A tryptophan, flanked by leucines along one helix, is the most distinctive residue of this site on a GAF domain-containing protein from Chloroflexota. The binder set against it was an 84-residue minibinder built from three helices.

Target sequence: MNPTELPPTVQKALGEEAAHDLVSWLDARLSSATPISAFTARQKANVFVLENISNLLLAATPELQEVGNRPVWHVPIDLTLPKKGRVGRIGTIAIDATYGEVHYDDKLVDEMTAVTERLMHEAITS

Starting binder sequence: SKPKKIMKNLYKLVDALIKELEELQKEDKSYNDNIERLKSNLKKLKEIVKDPKYIPYAPEILDEILSIVDEIEAIKKLIKKKKQ

Every structure and every verdict on binding here came from computation, with no experiment behind it. In each round, a script made one substitution in the running best, and the variant took its place only if it ranked better.

In the starting model, binder I6, A58 and P59 gathered around that tryptophan, target W25. The binder's first helix also lay against target V10, A13, L14 and L22, while its second reached F39, Q43 and L58. The third had the longest stretch of contacts, including a salt bridge from binder D63 to target R29 and hydrogen bonds to target T9, S37 and Q43.

Round 1 made the substitution N41->D in the binder's second helix, where the asparagine rested against target F39. Here's the takeaway for N41->D: predicted binding improved, and the variant became the running best. The aspartate kept the contact with F39. Farther away, binder K76 gained a hydrogen bond to target T9, and binder P59 lost touch with target R29. Aspartate is close to asparagine in shape but carries a negative charge, which may have suited the neighborhood of target R42. No salt bridge between them appeared in this model, however, so that explanation is tentative.

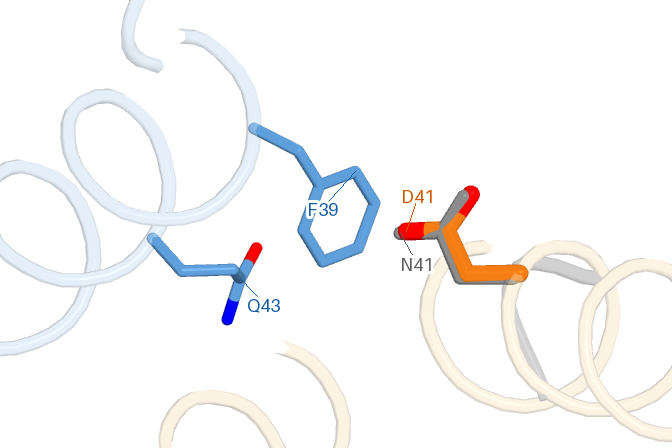
N41->D beside target F39 and Q43, with the old side chain in gray, the new one in orange and the target's residues in blue. Each close-up shows one of several predicted models, with close polar atoms joined by dashes; the discussion ignores those that don't recur across predictions.

Round 2 tried L78->K, late in the third helix, where the leucine lay against target L50. The effect on predicted target engagement was a large reduction relative to the running best, and the substitution was discarded. The variant could not be placed on the target with any confidence, leaving no new contacts to read. Leucine against leucine is a typical hydrophobic pairing, and a charged lysine there would probably pay a price for being shielded from water.

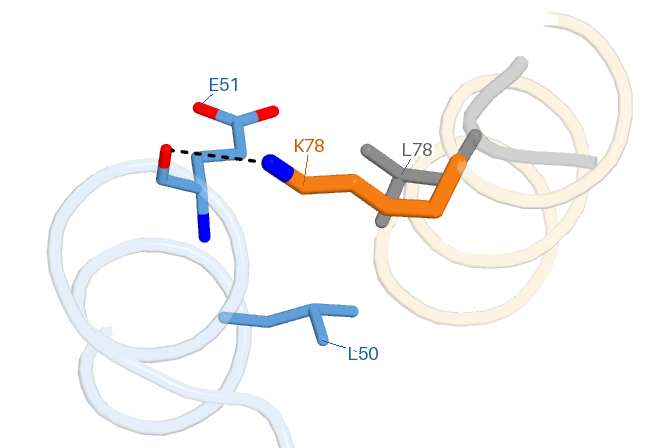
L78->K, shown with target L50 and E51.

Round 3 tested E71->K, also in the third helix. The glutamate formed a hydrogen bond with target Q43 and leaned on target V47. The predicted binding outlook for E71->K was strongly negative, and the glutamate stayed. No reliable bound arrangement emerged. Lysine reverses the charge and cannot accept a hydrogen bond as a carboxylate does. It may also have been unwelcome near the positively charged R42 and K44 of the target.

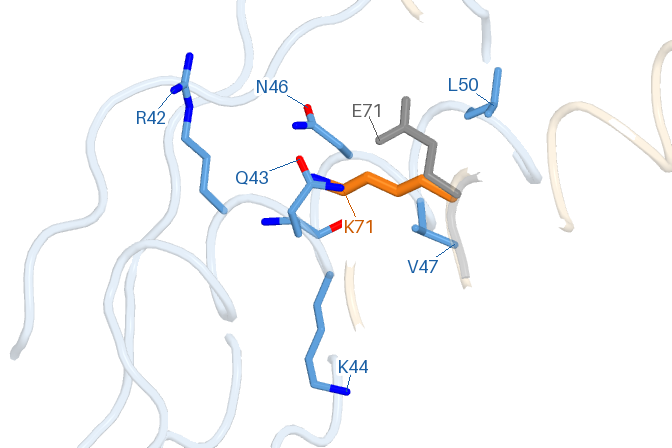
E71->K laid onto the earlier design's pose, among target R42, Q43, K44, N46, V47 and L50.

Round 4 introduced R37->L in the second helix, replacing an arginine that hydrogen-bonded to target Q43 and touched target L58. The takeaway for R37->L was that predicted binding deteriorated, so it was not kept. The leucine still met L58 and also touched target R42, but it could not bond to Q43, and binder I68 lost its contact with Q43 too. New polar contacts appeared elsewhere: a salt bridge from binder D41 to target R42, and hydrogen bonds from binder D33 to target T80 and from binder E73 to the backbone of target T9. The decline despite those gains suggests that the hold on Q43 was worth more.

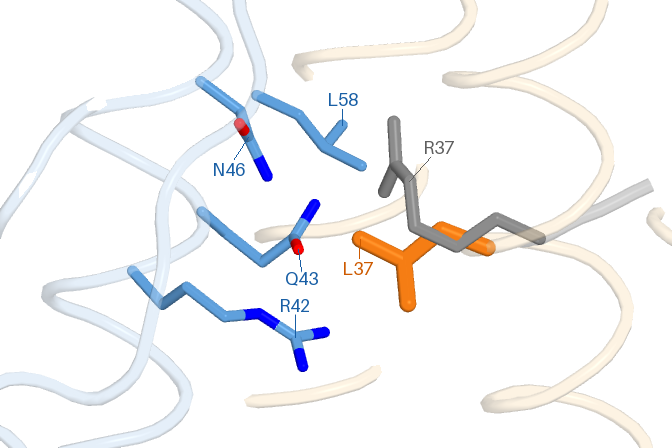
R37->L, surrounded by target R42, Q43, N46 and L58.

Round 5 brought I68->E to the third helix, where the isoleucine sat against target F39 and Q43. Modelled target engagement was comparable to that of the running best, which stayed as it was. The glutamate retained both contacts and added a hydrogen bond to Q43, while binder P59 regained its contact with target R29. A charged group gives up favorable interactions with water when it enters an interface, and that cost may have cancelled the benefit of the new bond.

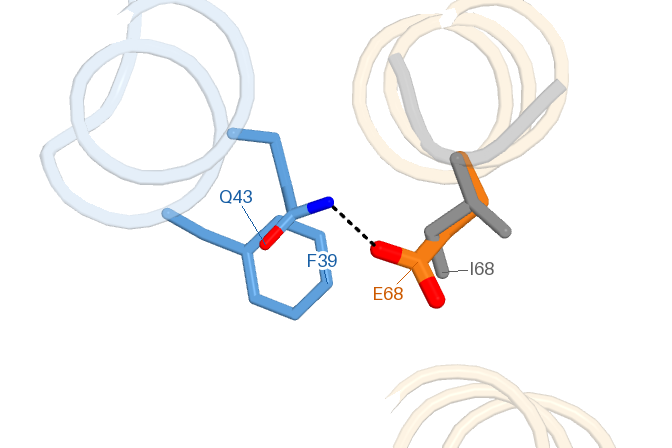
I68->E next to target F39 and Q43.

Round 6 made E71->D, at the glutamate that bonded to target Q43 and lay against V47. The computed binding outlook for E71->D was sharply negative, and the variant was dropped. As with lysine, the model found no trustworthy way to seat the binder. Aspartate keeps the negative charge but is one methylene shorter, so charge alone was evidently not enough. The position probably needed glutamate's reach, which let its carbon stem cover V47 while its tip met Q43.

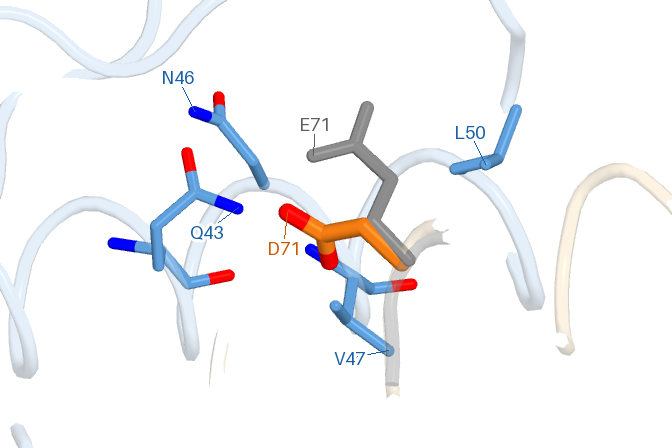
E71->D overlaid on the earlier design's pose, with target Q43, N46, V47 and L50.

Round 7 tried L45->H in the second helix, where the leucine had no consistent contact with the target. Here's the takeaway for L45->H: binding was predicted to improve, and this variant, carrying D41 as well, became the running best. The histidine reached target F39. Elsewhere, binder P3 came against target W25, and binder P59 against target R29. A flat imidazole ring can associate well with a phenyl ring, so fuller coverage of F39 is a plausible reason for the gain, though the distant adjustments may have contributed.

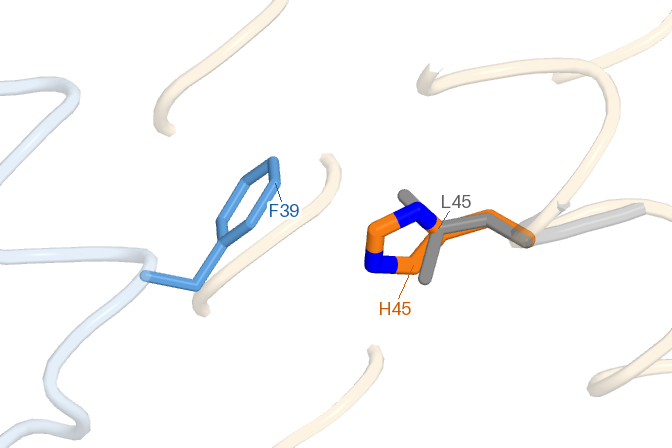
L45->H alongside target F39.

Round 8 tested S1->P at the binder's N-terminus. In the running best, that serine made a backbone hydrogen bond with target W25. The effect of S1->P on predicted engagement was negligible, and the serine was retained. The proline had no lasting contact with the target, and binder V69 lost a contact with target T9. Chain ends are often mobile, which may be why the terminal hydrogen bond could go at no apparent cost.

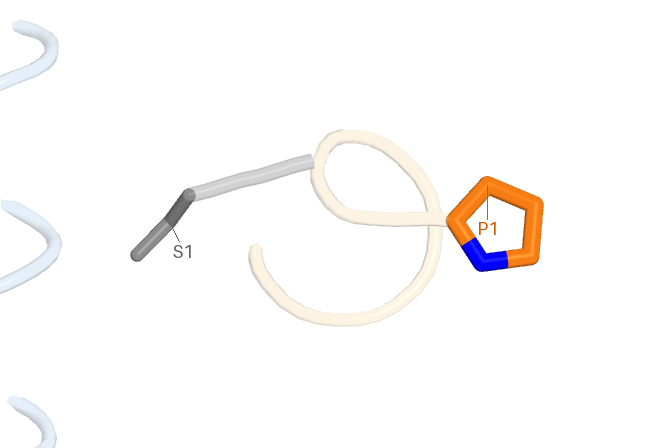
S1->P, with the old binder laid onto the new pose and no target residue close enough to be drawn.

Round 9 introduced Y31->H in the loop between the first two helices, where the tyrosine rested on target N55. The predicted binding outlook for Y31->H was neutral, so the running best stood. The histidine kept the contact with N55, and nearby binder N34 gained a hydrogen bond to the backbone of that same residue. A smaller, more polar ring seemed to cover this spot about as well.

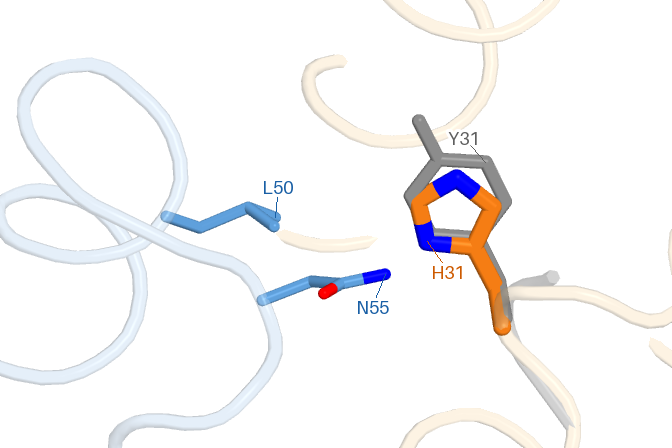
Y31->H near target L50 and N55.

Round 10 made N9->Y in the first helix, where the asparagine only grazed target L14, A18 and L22. The takeaway for N9->Y was that predicted binding held steady, and it was not carried forward. The tyrosine settled against L14, A18, D21 and L22 and hydrogen-bonded to D21, while binder V69 lost its contact with target T9. The contacts do not explain why so much added coverage brought no gain. A fuller-looking interface does not always earn a better prediction.

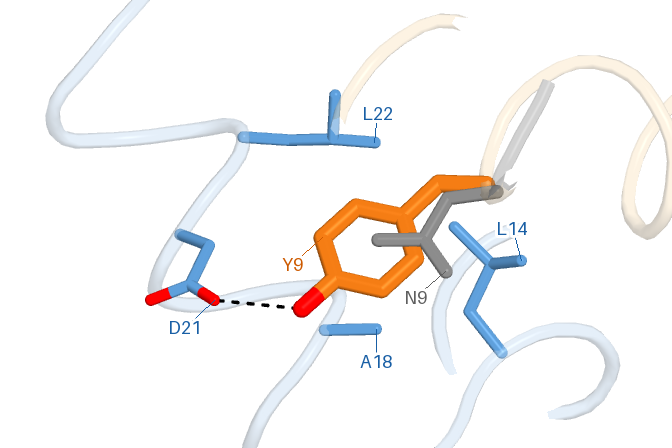
N9->Y among target L14, A18, D21 and L22.

Round 11 tried E60->Q early in the third helix, where the glutamate touched target S37. Computed target engagement remained comparable to that of the running best, and E60 stayed. The glutamine touched S37 just as before, with no changes elsewhere. The two side chains are almost the same size, so the result suggests that this contact did not depend on a negative charge.

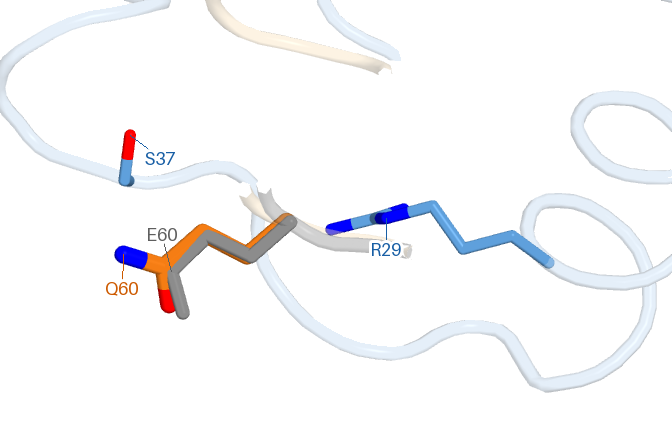
E60->Q with target R29 and S37.

Round 12 tested N34->R in the second helix, where the asparagine lightly brushed target L50 and N55. The modelled binding outlook for N34->R was neutral, leaving the running best unchanged. The arginine lay along L50 and formed hydrogen bonds to N55 and to the backbones of target N55 and L57. Meanwhile, binder R37 lost its contact with target L58. That loss, together with the cost of fixing a long, flexible side chain in place, may have offset the new bonds.

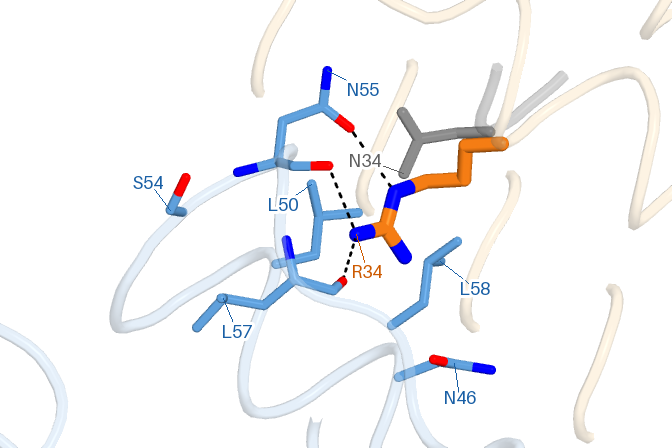
N34->R amid target N46, L50, S54, N55, L57 and L58.

Round 13 returned to the loop tyrosine resting on target N55, with Y31->F. Here's the takeaway for Y31->F: expected binding held steady, and the tyrosine was kept. The phenylalanine maintained the contact, and binder N34 again gained a hydrogen bond to the backbone of N55. Taken with the histidine variant, this suggests that the tyrosine hydroxyl was dispensable. Since all the residues tried here had rings, whether a ring was needed remained open.

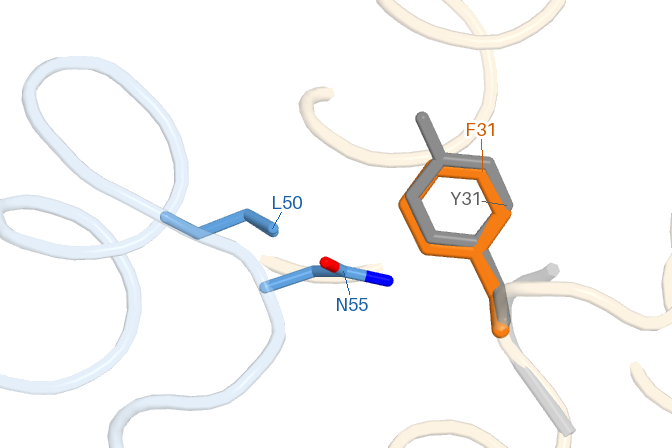
Y31->F beside target L50 and N55.

Round 14 made S1->D, replacing the terminal serine whose backbone bonded to target W25. Its effect on predicted engagement was too small to separate it from the running best, and it was set aside. Like the proline, the aspartate formed no persistent contact with the target. Two very different replacements had given the same result, implying that this position contributed little.

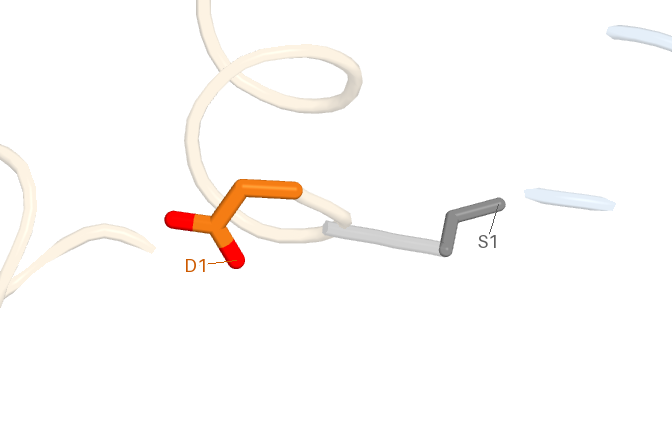
S1->D, with the old binder superimposed on the new pose and no target residue near enough to appear.

Round 15 introduced E71->L, at the third-helix glutamate that engaged target Q43 and V47. The predicted binding outlook for E71->L was negative, so the glutamate remained, although the decline was less severe than with lysine or aspartate. The leucine touched target N46 and V47 but offered no hydrogen bond to Q43. Binder D63 lost its salt bridge with target R29, binder P3 and E60 lost their contacts with target W25 and S37, and binder R37 came close to the like-charged target R42. Binder E73 did gain a contact with target P8. Leucine plausibly preserved the nonpolar part of glutamate's role without introducing a poorly placed charge, but only glutamate served both V47 and Q43.

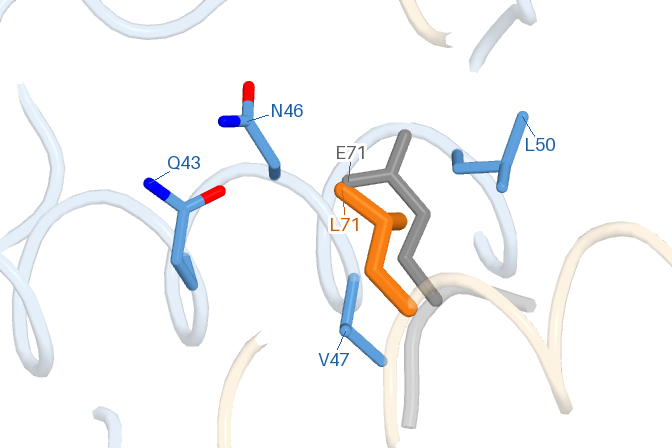
E71->L, shown against target Q43, N46, V47 and L50.

Round 16 tried D41->E in the second helix, where the aspartate adopted earlier lay against target F39. The takeaway for D41->E was that predicted binding stayed about level, and D41 was retained. The glutamate also touched F39, while binder P3 lost its contact with target W25. Both acids fared similarly, which fits a preference for negative charge with some freedom in length. At binder position 71, by contrast, the same difference of one methylene had mattered greatly.

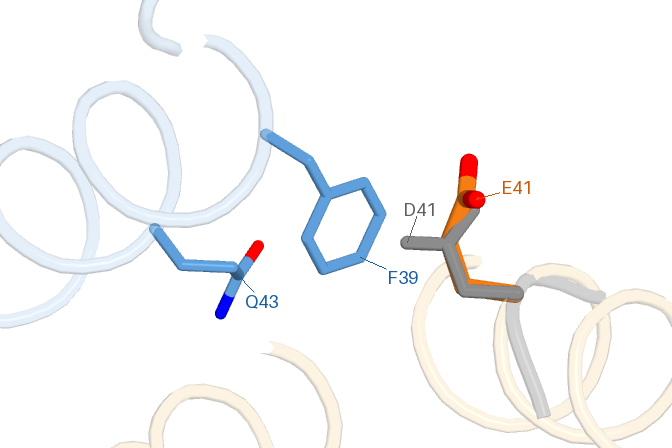
D41->E next to target F39 and Q43.

Round 17 tested I6->L in the first helix, where the isoleucine nestled against target L22 and W25. Predicted target engagement improved relative to the running best, and the variant took its place. The leucine touched the same residues. Elsewhere, binder K5 lost a salt bridge with target D21, binder P59 lost contact with target R29, and binder V69 with target T9, so the contacts alone do not account for the gain. Leucine branches farther from the backbone than isoleucine and is generally more at home in a helix. It may have fitted the hydrophobic patch more snugly or steadied the helix itself.

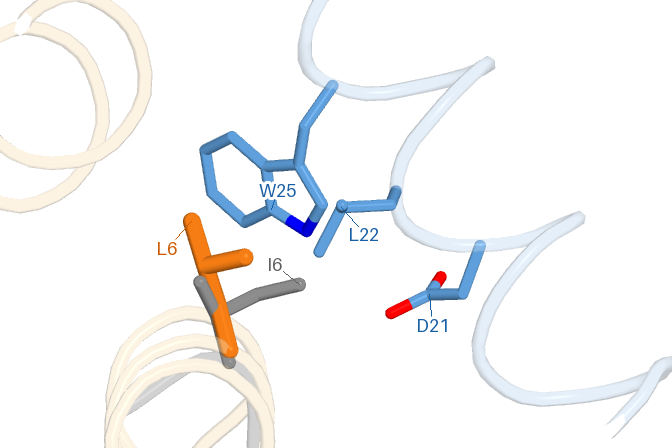
I6->L with target D21, L22 and W25.

That variant was the overall best, combining N41->D, L45->H and I6->L. Its predicted binding was far better than that of the starting design, and its interface was modelled with confidence.

Final binder sequence: SKPKKLMKNLYKLVDALIKELEELQKEDKSYNDNIERLKSDLKKHKEIVKDPKYIPYAPEILDEILSIVDEIEAIKKLIKKKKQ

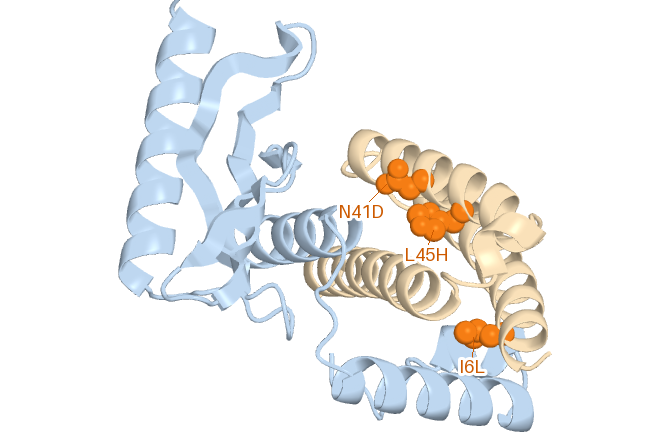
The whole final complex, with the target in pale blue, the binder in pale orange and the side chains that differ from the start as orange spheres.

For this target, the predictions favor nonpolar cover over the hydrophobic patches, joined to well-placed hydrogen bonds at Q43. Target L22 and W25 were better served by leucine than isoleucine at binder position 6, with binder P3, P59 and L62 also around the tryptophan. Target L50 called for a hydrophobic partner such as binder L78. Around target F39, the models preferred histidine at binder position 45 and an acid, aspartate or glutamate, at position 41. Target Q43 was best met by arginine at binder position 37 and glutamate at position 71, the latter also covering target V47 and L50. The final model also held polar links from binder D63 to target R29, E64 to S37, K76 to T9 and S30 to N55, though none of those binder residues was varied.

The predictions argue against lysine at binder position 78, leucine at position 37, and shortening, reversing or removing the acid at position 71. Binder positions 1, 9, 31, 34, 60 and 68 tolerated the substitutions tried, but new hydrogen bonds or broader contact there brought no predicted gain in binding.